# Antibody Fv variants against Azospirillum dihydroneopterin aldolase

The target, dihydroneopterin aldolase from Azospirillum: MDTPSSSPYGTYVIAVRGFVAPFEIGVYAHEHGRRQRLRIDLRLTVRRTAPRFTDDVATVLSYEGLVAALETLSEGPHIQLLESLADRIGDLCLSDPRVVEAEVSIEKPHVFPQIDAAGVTIAYRR

The starting Fv, with heavy and light chains each numbered sequentially: VH: EVQLVESGGGLVQPGGSLRLSCAASGFTFSHYAMNWVRQAPGKGLEWVGQINDLFLSFTTHYAESVKGRFTISRDDSKNSLYLQMNSLKTEDTAVYYCARLLKFIPLFDYWGQGTTVTVSS VL: DIVMTQTPLSLSVTPGQPASISCKSSQSVQAPYSGTLLNWVLQKPGQSPQRLIYEVSNRASGVPDRFSGSGSGTDFTLKISRVEAEDVGVYYCMQLYDLYTFGQGTKLEIK

Predicted structure:
Amino acid sequence: MDTPSSSPYGTYVIAVRGFVAPFEIGVYAHEHGRRQRLRIDLRLTVRRTAPRFTDDVATVLSYEGLVAALETLSEGPHIQLLESLADRIGDLCLSDPRVVEAEVSIEKPHVFPQIDAAGVTIAYRR
Amino acid sequence: EVQLVESGGGLVQPGGSLRLSCAASGFTFSHYAMNWVRQAPGKGLEWVGQINDLFLSFTTHYAESVKGRFTISRDDSKNSLYLQMNSLKTEDTAVYYCARLLKFIPLFDYWGQGTTVTVSS
Amino acid sequence: DIVMTQTPLSLSVTPGQPASISCKSSQSVQAPYSGTLLNWVLQKPGQSPQRLIYEVSNRASGVPDRFSGSGSGTDFTLKISRVEAEDVGVYYCMQLYDLYTFGQGTKLEIK
């Protein structure tokens, strides 16, 4: 396994902000079989494998593909904890060997009248 | 309803070639990695290869037993997965299944009904 | 490659009795941040394979609760608490940590 941040060409960051979808999430019995809207924000640090980008989709991490992966995940089976969902998203992001770090933020919007959202933010490293 | 239908199997002589197809429906094909799995007569399941989804830029991986002889491709405009099999051997005789990967679990959540390839003289 | 070893390879069970199938991996199949990537697949006679258990212990949709999976490290077990006639078939464990490898399969029959 290569050292994640040792690329001679450095890294770049890919961000997906404001992905919203319904997920089967929660620890309580009444939450099973129901989907709750979550907001997910991702920041991926990606290893550069060449000194210049060559305008070729095959050479970069696909933004469209990352969003598609999150959509597929939202259709998955029930998960109890936001932390567990974040762990799964972390492993998904790191499944691309070019990804060095993934910062995953998951929020339930409008959970309490005093706040806009509550959630977790976790960083996953190779 | 998710459906996967394999076709293109048949009888072929050793050293010959054959191309299998898997027609997909009921889901957004480009969002899923697809796999080929085979089963020799009276034997267990053996993974053959994978072509990744759009997220991983449709890269491919192969079992060592078929590397260099088999090529997996996909045509997302036709919702179709292909397996090009060259330099076929008698040990390639099997039922060939296509399977969809639910990546984040992971899980082969849907399988086709299979197509039979027989390699003999 | 990660080798998956099942025991027994064949099992004959009286209806209503329990069944237990062992699967051992040659190395850990634990994902860095999430679950252990060990699944069970069922192939009923004359049918294609179908999902059964994912991530050691989670039943796939539509799988009866008489099926349970357990294990940790490299040792995993599939149990059927009360075998029914519809449970006949071949059961495969499968690792999904480094590409995909199946065990040899365990044929379950009713006696």

Every structure here is predicted, and every effect comes from a computed assessment of the interface rather than a measurement.

## Light L37Y

The first trial, light L37Y in CDR-L1, is predicted to be tolerated. Leu37 has no consistent contact with the target, and the larger tyrosine only grazes target Asp91. The starting design remains the parent, the best design so far.

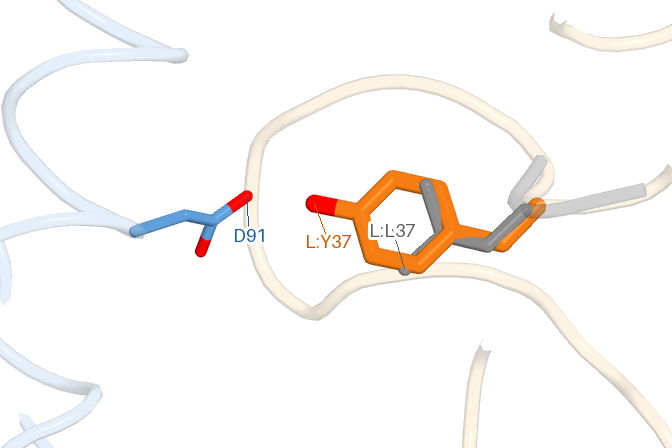
Light L37Y is shown with the old side chain in gray, the new one in orange and target Asp91 in blue. These views use one predicted model apiece and draw its polar contacts as dashes; the text goes by what most predictions agree on, which may be fewer bonds.

## Heavy L54K/K103I

Heavy L54K/K103I is predicted to be damaging. In the parent, heavy Leu54 rests on target Glu64 and Gly65, while heavy Lys103 just brushes target Leu92. The variant cannot be placed reliably, so neither substitution can be singled out, and both are dropped.

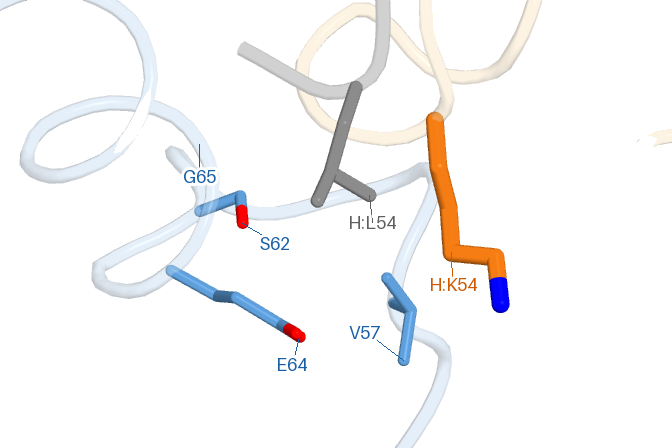
Heavy L54K is overlaid on the parent's pose beside target Ser62, Glu64 and Gly65.

## Heavy S57L and light A31N

Combining heavy S57L with light A31N is predicted to be severely damaging. Both original residues are marginal contacts, heavy Ser57 with target Arg98 and light Ala31 with target Asp91. Larger side chains may crowd these sites, but there is no dependable pose to check this against. The parent stands.

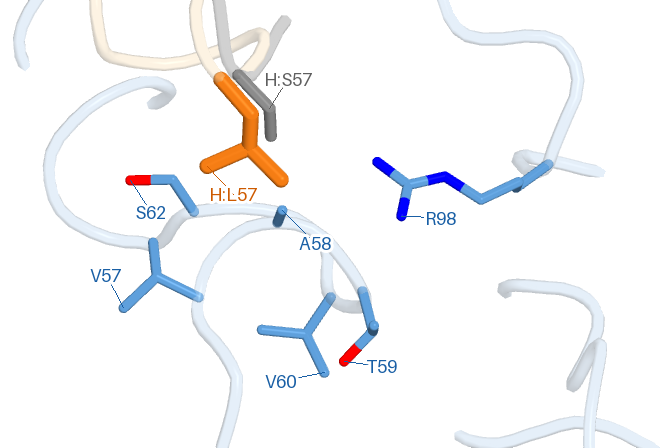
Heavy S57L is overlaid on the parent's pose near target Val60, Ser62 and Arg98.

## Heavy H31V

The CDR-H1 substitution heavy H31V is predicted to be severely damaging. His31 lies against Ala68 on a target helix, and with valine the Fv has no well-defined placement. A short, branched, nonpolar side chain may suit this surface poorly. Histidine stays.

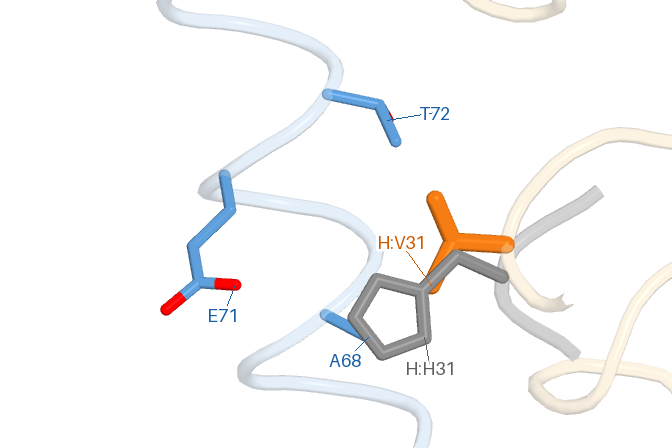
Heavy H31V appears with target Ala68, Glu71 and Thr72.

## Heavy I105Y

Heavy I105Y, in CDR-H3, is predicted to be advantageous. Isoleucine packs against target Pro77 and hydrogen-bonds through its backbone to target Arg88. Tyrosine gives up that bond but spreads across target Leu73, Pro77, Ile79 and Arg88, suggesting that a broad ring covers this largely nonpolar patch better.

Elsewhere, heavy Phe55 gains target Cys93, while three contacts lapse: heavy Phe104 with target Thr72, light Ser34 with target Asp87, and light Tyr54 with target Pro77. This variant becomes the parent.

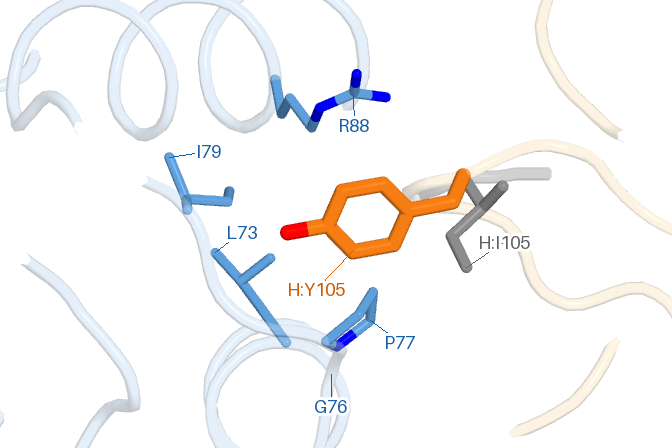
Heavy I105Y is shown with target Leu73, Gly76, Pro77, Ile79 and Arg88.

## Heavy L56R

In CDR-H2, heavy L56R is predicted to be damaging. Leucine sits against target Ser95 and Asp96, whereas arginine hydrogen-bonds to target Ser95 and the backbone of target Leu92. Those bonds may not repay the lost packing and the cost of stripping water from a charged group. Leucine is kept.

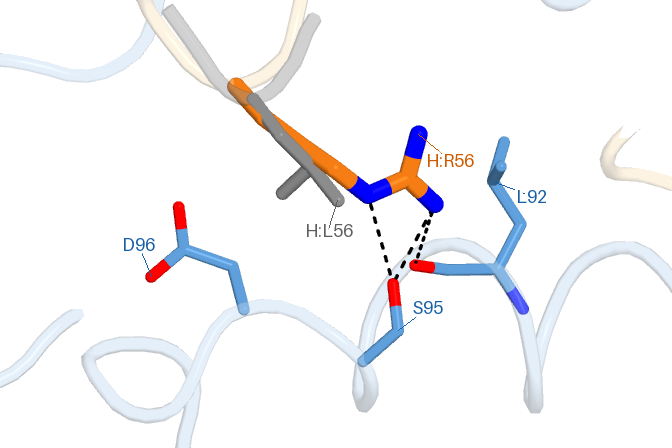
Heavy L56R appears with target Leu92, Ser95 and Asp96.

## Light L37Y on the heavy Tyr105 parent

On the current parent, light L37Y is predicted to be advantageous. As before, a leucine with no lasting contact becomes a tyrosine that skims target Asp91, but now heavy Tyr105 also reaches target Gly76. The benefit may therefore be indirect and depend on the residue at heavy 105, which would fit the neutral first trial. Light Tyr37 is carried forward.

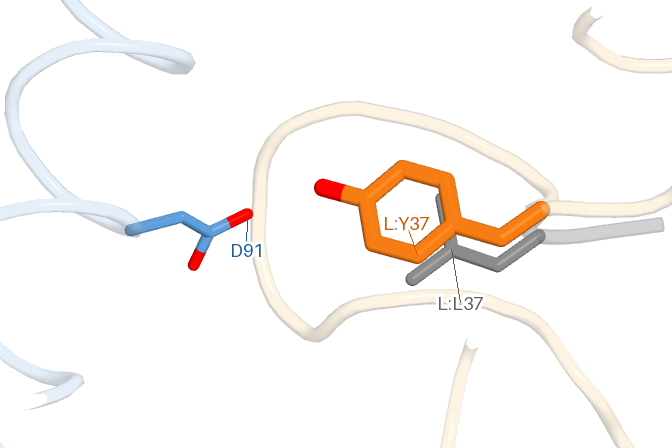
Light L37Y is drawn beside target Asp91.

## Heavy H31K

Heavy H31K is predicted to be tolerated. Lysine keeps histidine's contact with target Ala68 and adds packing and a salt bridge with target Glu71. Surface salt bridges often yield little because water competes for both charges, which may apply here. The parent retains His31.

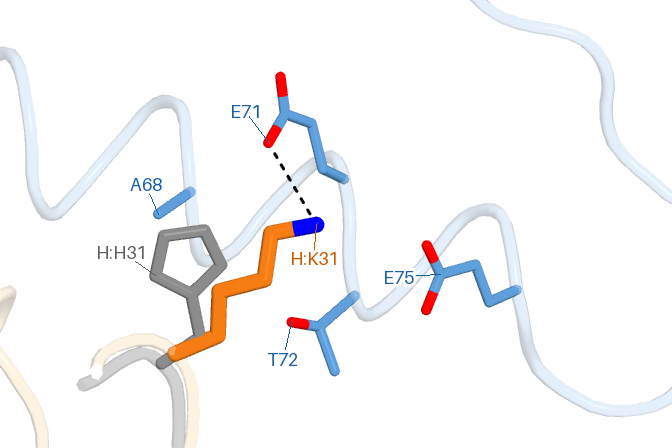
Heavy H31K is shown with target Ala68, Glu71, Thr72 and Glu75.

## Light S34Y

The prediction for light S34Y is that it is severely damaging. Ser34 fits against target Arg88 and Asp91, hydrogen-bonding to the latter through both backbone and side chain. The variant's pose is uncertain, but tyrosine is probably too bulky for this close arrangement. Serine stays.

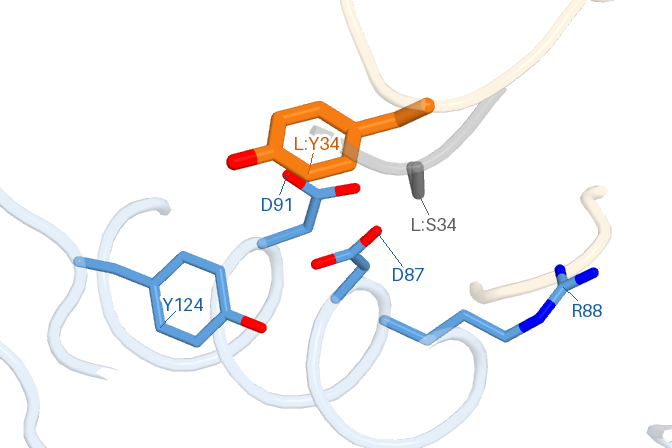
Light S34Y appears with target Asp87, Arg88, Asp91 and Tyr124.

## Heavy H31D/Y32F

Together, heavy H31D/Y32F are predicted to be severely damaging. Asp31 only grazes target Ala68 and Thr72, while Phe32 preserves tyrosine's packing on target Thr72. Heavy Phe104 also loses target Ile89. An acid near target Glu71 may be unfavorable, but its effect cannot be separated from that of the missing hydroxyl. Neither substitution is kept.

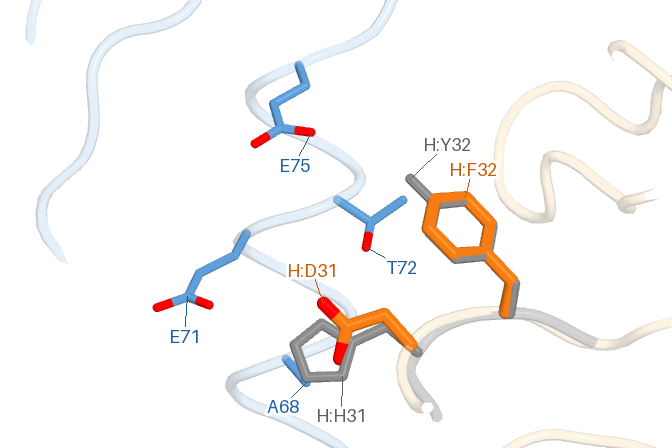
Heavy H31D/Y32F is shown with target Ala68, Glu71, Thr72 and Glu75.

## Light Y37L/Y54R

Light Y37L/Y54R is predicted to be damaging. Position 37 loses its faint contact with target Asp91. At framework position 54, a tyrosine brushing target Pro77 becomes a positive charge close to target Arg88, and heavy Leu56 also loses target Ser95. Repulsion is plausible, although undoing the advantageous L37Y could itself explain the result. The parent is unchanged.

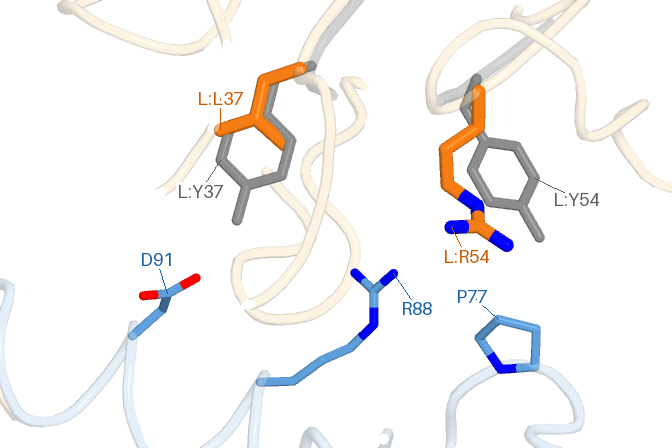
Light Y37L/Y54R is drawn with target Pro77, Arg88 and Asp91.

## Heavy L54D/F55L

The CDR-H2 pair heavy L54D/F55L is predicted to be severely damaging. In the parent, Leu54 covers target Glu64 and Gly65, and Phe55 nestles among target Leu61, Gly65, Leu66, Leu92 and Cys93. No trustworthy pose emerges for the variant. Aspartate may repel target Glu64, and leucine may underfill the nonpolar site. Both are discarded.

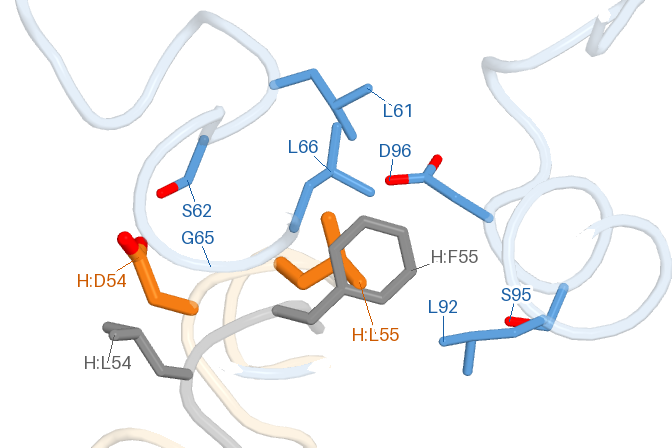
Heavy L54D/F55L appears with target Leu61, Gly65, Leu66 and Leu92.

## Heavy F55M and light Y37L

Pairing heavy F55M with light Y37L is predicted to be damaging. Methionine retains target Gly65, Leu66 and Leu92 but loses the ring's contacts with Leu61 and Cys93. Light Leu37 no longer reaches target Asp91, and heavy Leu56 loses target Ser95. Reduced packing may contribute, but the reversion at light 37 obscures methionine's own effect. The parent stands.

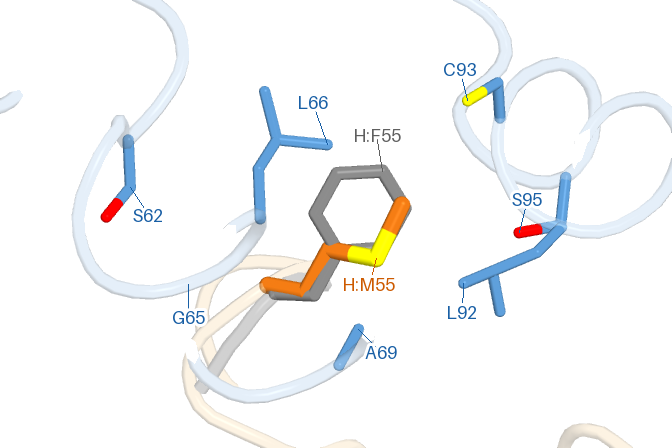
Heavy F55M is shown with target Gly65, Leu66, Leu92 and Cys93.

## Light Y33M

Light Y33M, in CDR-L1, is predicted to be severely damaging. Tyr33 lies against target Asp87, Asp91, Leu94 and Tyr124. Its backbone hydrogen-bonds to target Asp91, and its hydroxyl to the backbone of target Arg125. Methionine keeps only the packing on Leu94 and Tyr124. Heavy Phe104 also loses target Ile89, and light Ser34 loses target Arg88, so the tyrosine may help seat the wider interface. It is retained.

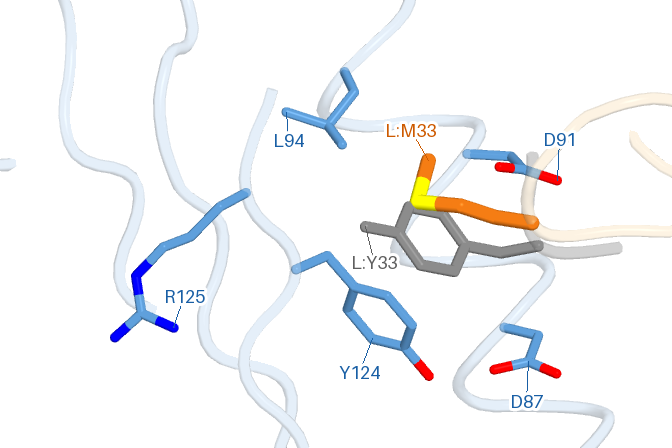
Light Y33M appears with target Asp87, Asp91, Leu94, Tyr124 and Arg125.

## Heavy L56I and light Y33K

The trial of heavy L56I with light Y33K is predicted to be severely damaging. It alters the residue resting on target Ser95 and Asp96 and removes the ring and hydroxyl of light Tyr33, leaving the pose unresolved. The Y33M result makes the lost tyrosine a likely cause, though isoleucine may contribute. Neither goes forward.

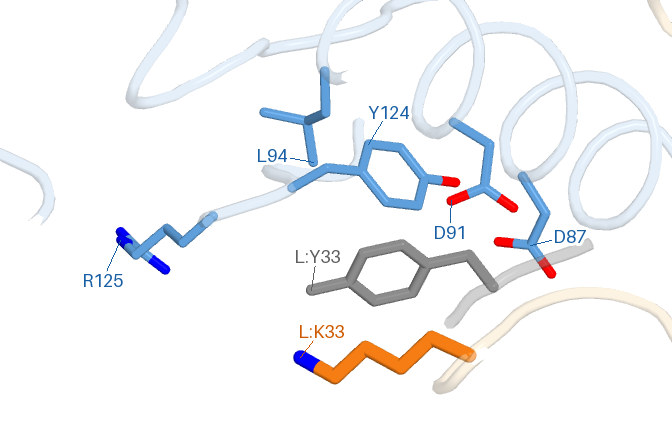
Light Y33K is overlaid on the parent's pose with target Asp87, Asp91, Leu94, Tyr124 and Arg125.

## Light S34D

Light S34D is predicted to be severely damaging. Serine's hydroxyl can donate a hydrogen bond to target Asp91, whereas aspartate would set a negative charge beside that residue and target Asp87. Repulsion is a reasonable inference, although the variant cannot be positioned with confidence. Serine remains.

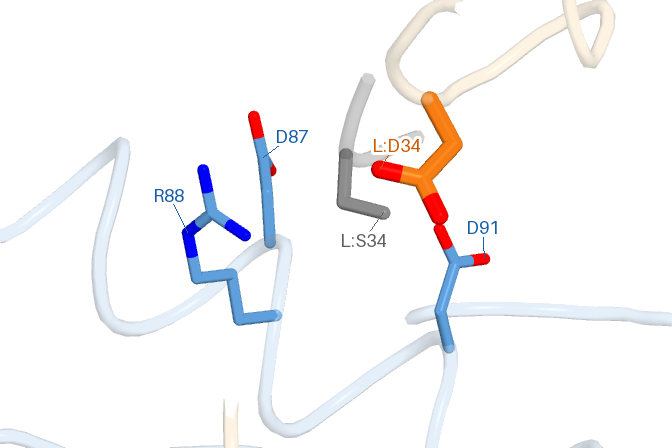
Light S34D is overlaid on the parent's pose with target Asp87, Arg88 and Asp91.

## Heavy F104M/Y105F

In CDR-H3, heavy F104M/Y105F is predicted to be advantageous. Met104 keeps target Ala69, Leu73 and Leu92 and the backbone hydrogen bond to target Arg88, while giving up packing on Arg88 and Ile89. Phe105 keeps all of tyrosine's partners, target Leu73, Gly76, Pro77, Ile79 and Arg88, so the hydroxyl appears dispensable.

Light Ser34 regains target Asp87, and light Tyr54 settles back onto target Pro77. A flexible methionine and a less polar ring may let both chains fit better, but neither substitution is tested alone. Both are kept.

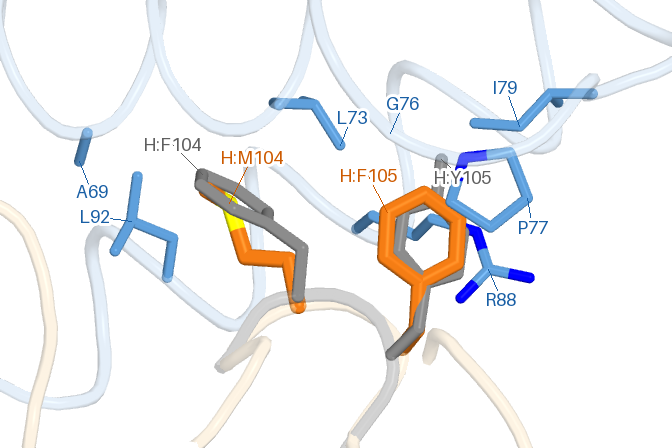
Heavy F104M/Y105F is shown with target Ala69, Leu73, Pro77, Ile79, Arg88 and Leu92.

## Heavy F104M/I105F and light L37Y

The best design overall differs from the start by heavy F104M/I105F and light L37Y, a combination predicted to be strongly advantageous.

Its sequence: VH: EVQLVESGGGLVQPGGSLRLSCAASGFTFSHYAMNWVRQAPGKGLEWVGQINDLFLSFTTHYAESVKGRFTISRDDSKNSLYLQMNSLKTEDTAVYYCARLLKMFPLFDYWGQGTTVTVSS VL: DIVMTQTPLSLSVTPGQPASISCKSSQSVQAPYSGTYLNWVLQKPGQSPQRLIYEVSNRASGVPDRFSGSGSGTDFTLKISRVEAEDVGVYYCMQLYDLYTFGQGTKLEIK

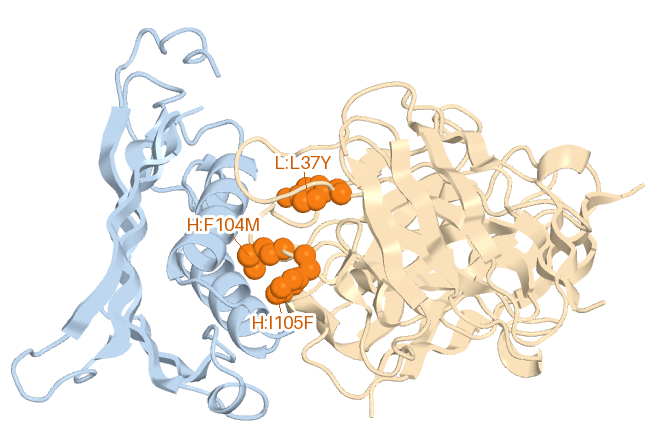
The final complex has the target in pale blue, the Fv in pale orange and the side chains that differ from the start as orange spheres.

The predictions favor nonpolar packing from the heavy chain and closely fitted hydrogen bonds from the light chain. Heavy 105 does best with an aromatic ring over target Leu73, Pro77 and Ile79, next to a hydrophobic residue at heavy 104. Heavy Leu54, Phe55 and Leu56 are worth keeping, with the ring among target Leu61, Leu66 and Leu92, although positions 54 and 55 are varied only in combinations. Heavy 31 accepts histidine or lysine.

On the light chain, the predictions favor Tyr33 and the small, neutral Ser34 around target Asp91, with Tyr37 helping once heavy 105 is aromatic. Light Glu55 forms a salt bridge with target Arg88, but its importance is untested.

The clearest choices to avoid are methionine at light 33, bulk or negative charge at light 34, valine at heavy 31 and arginine at heavy 56. Combined substitutions argue less directly against charges at heavy 54 or light 33, aspartate at heavy 31, arginine at light 54, and enlarging heavy 57 and light 31 together.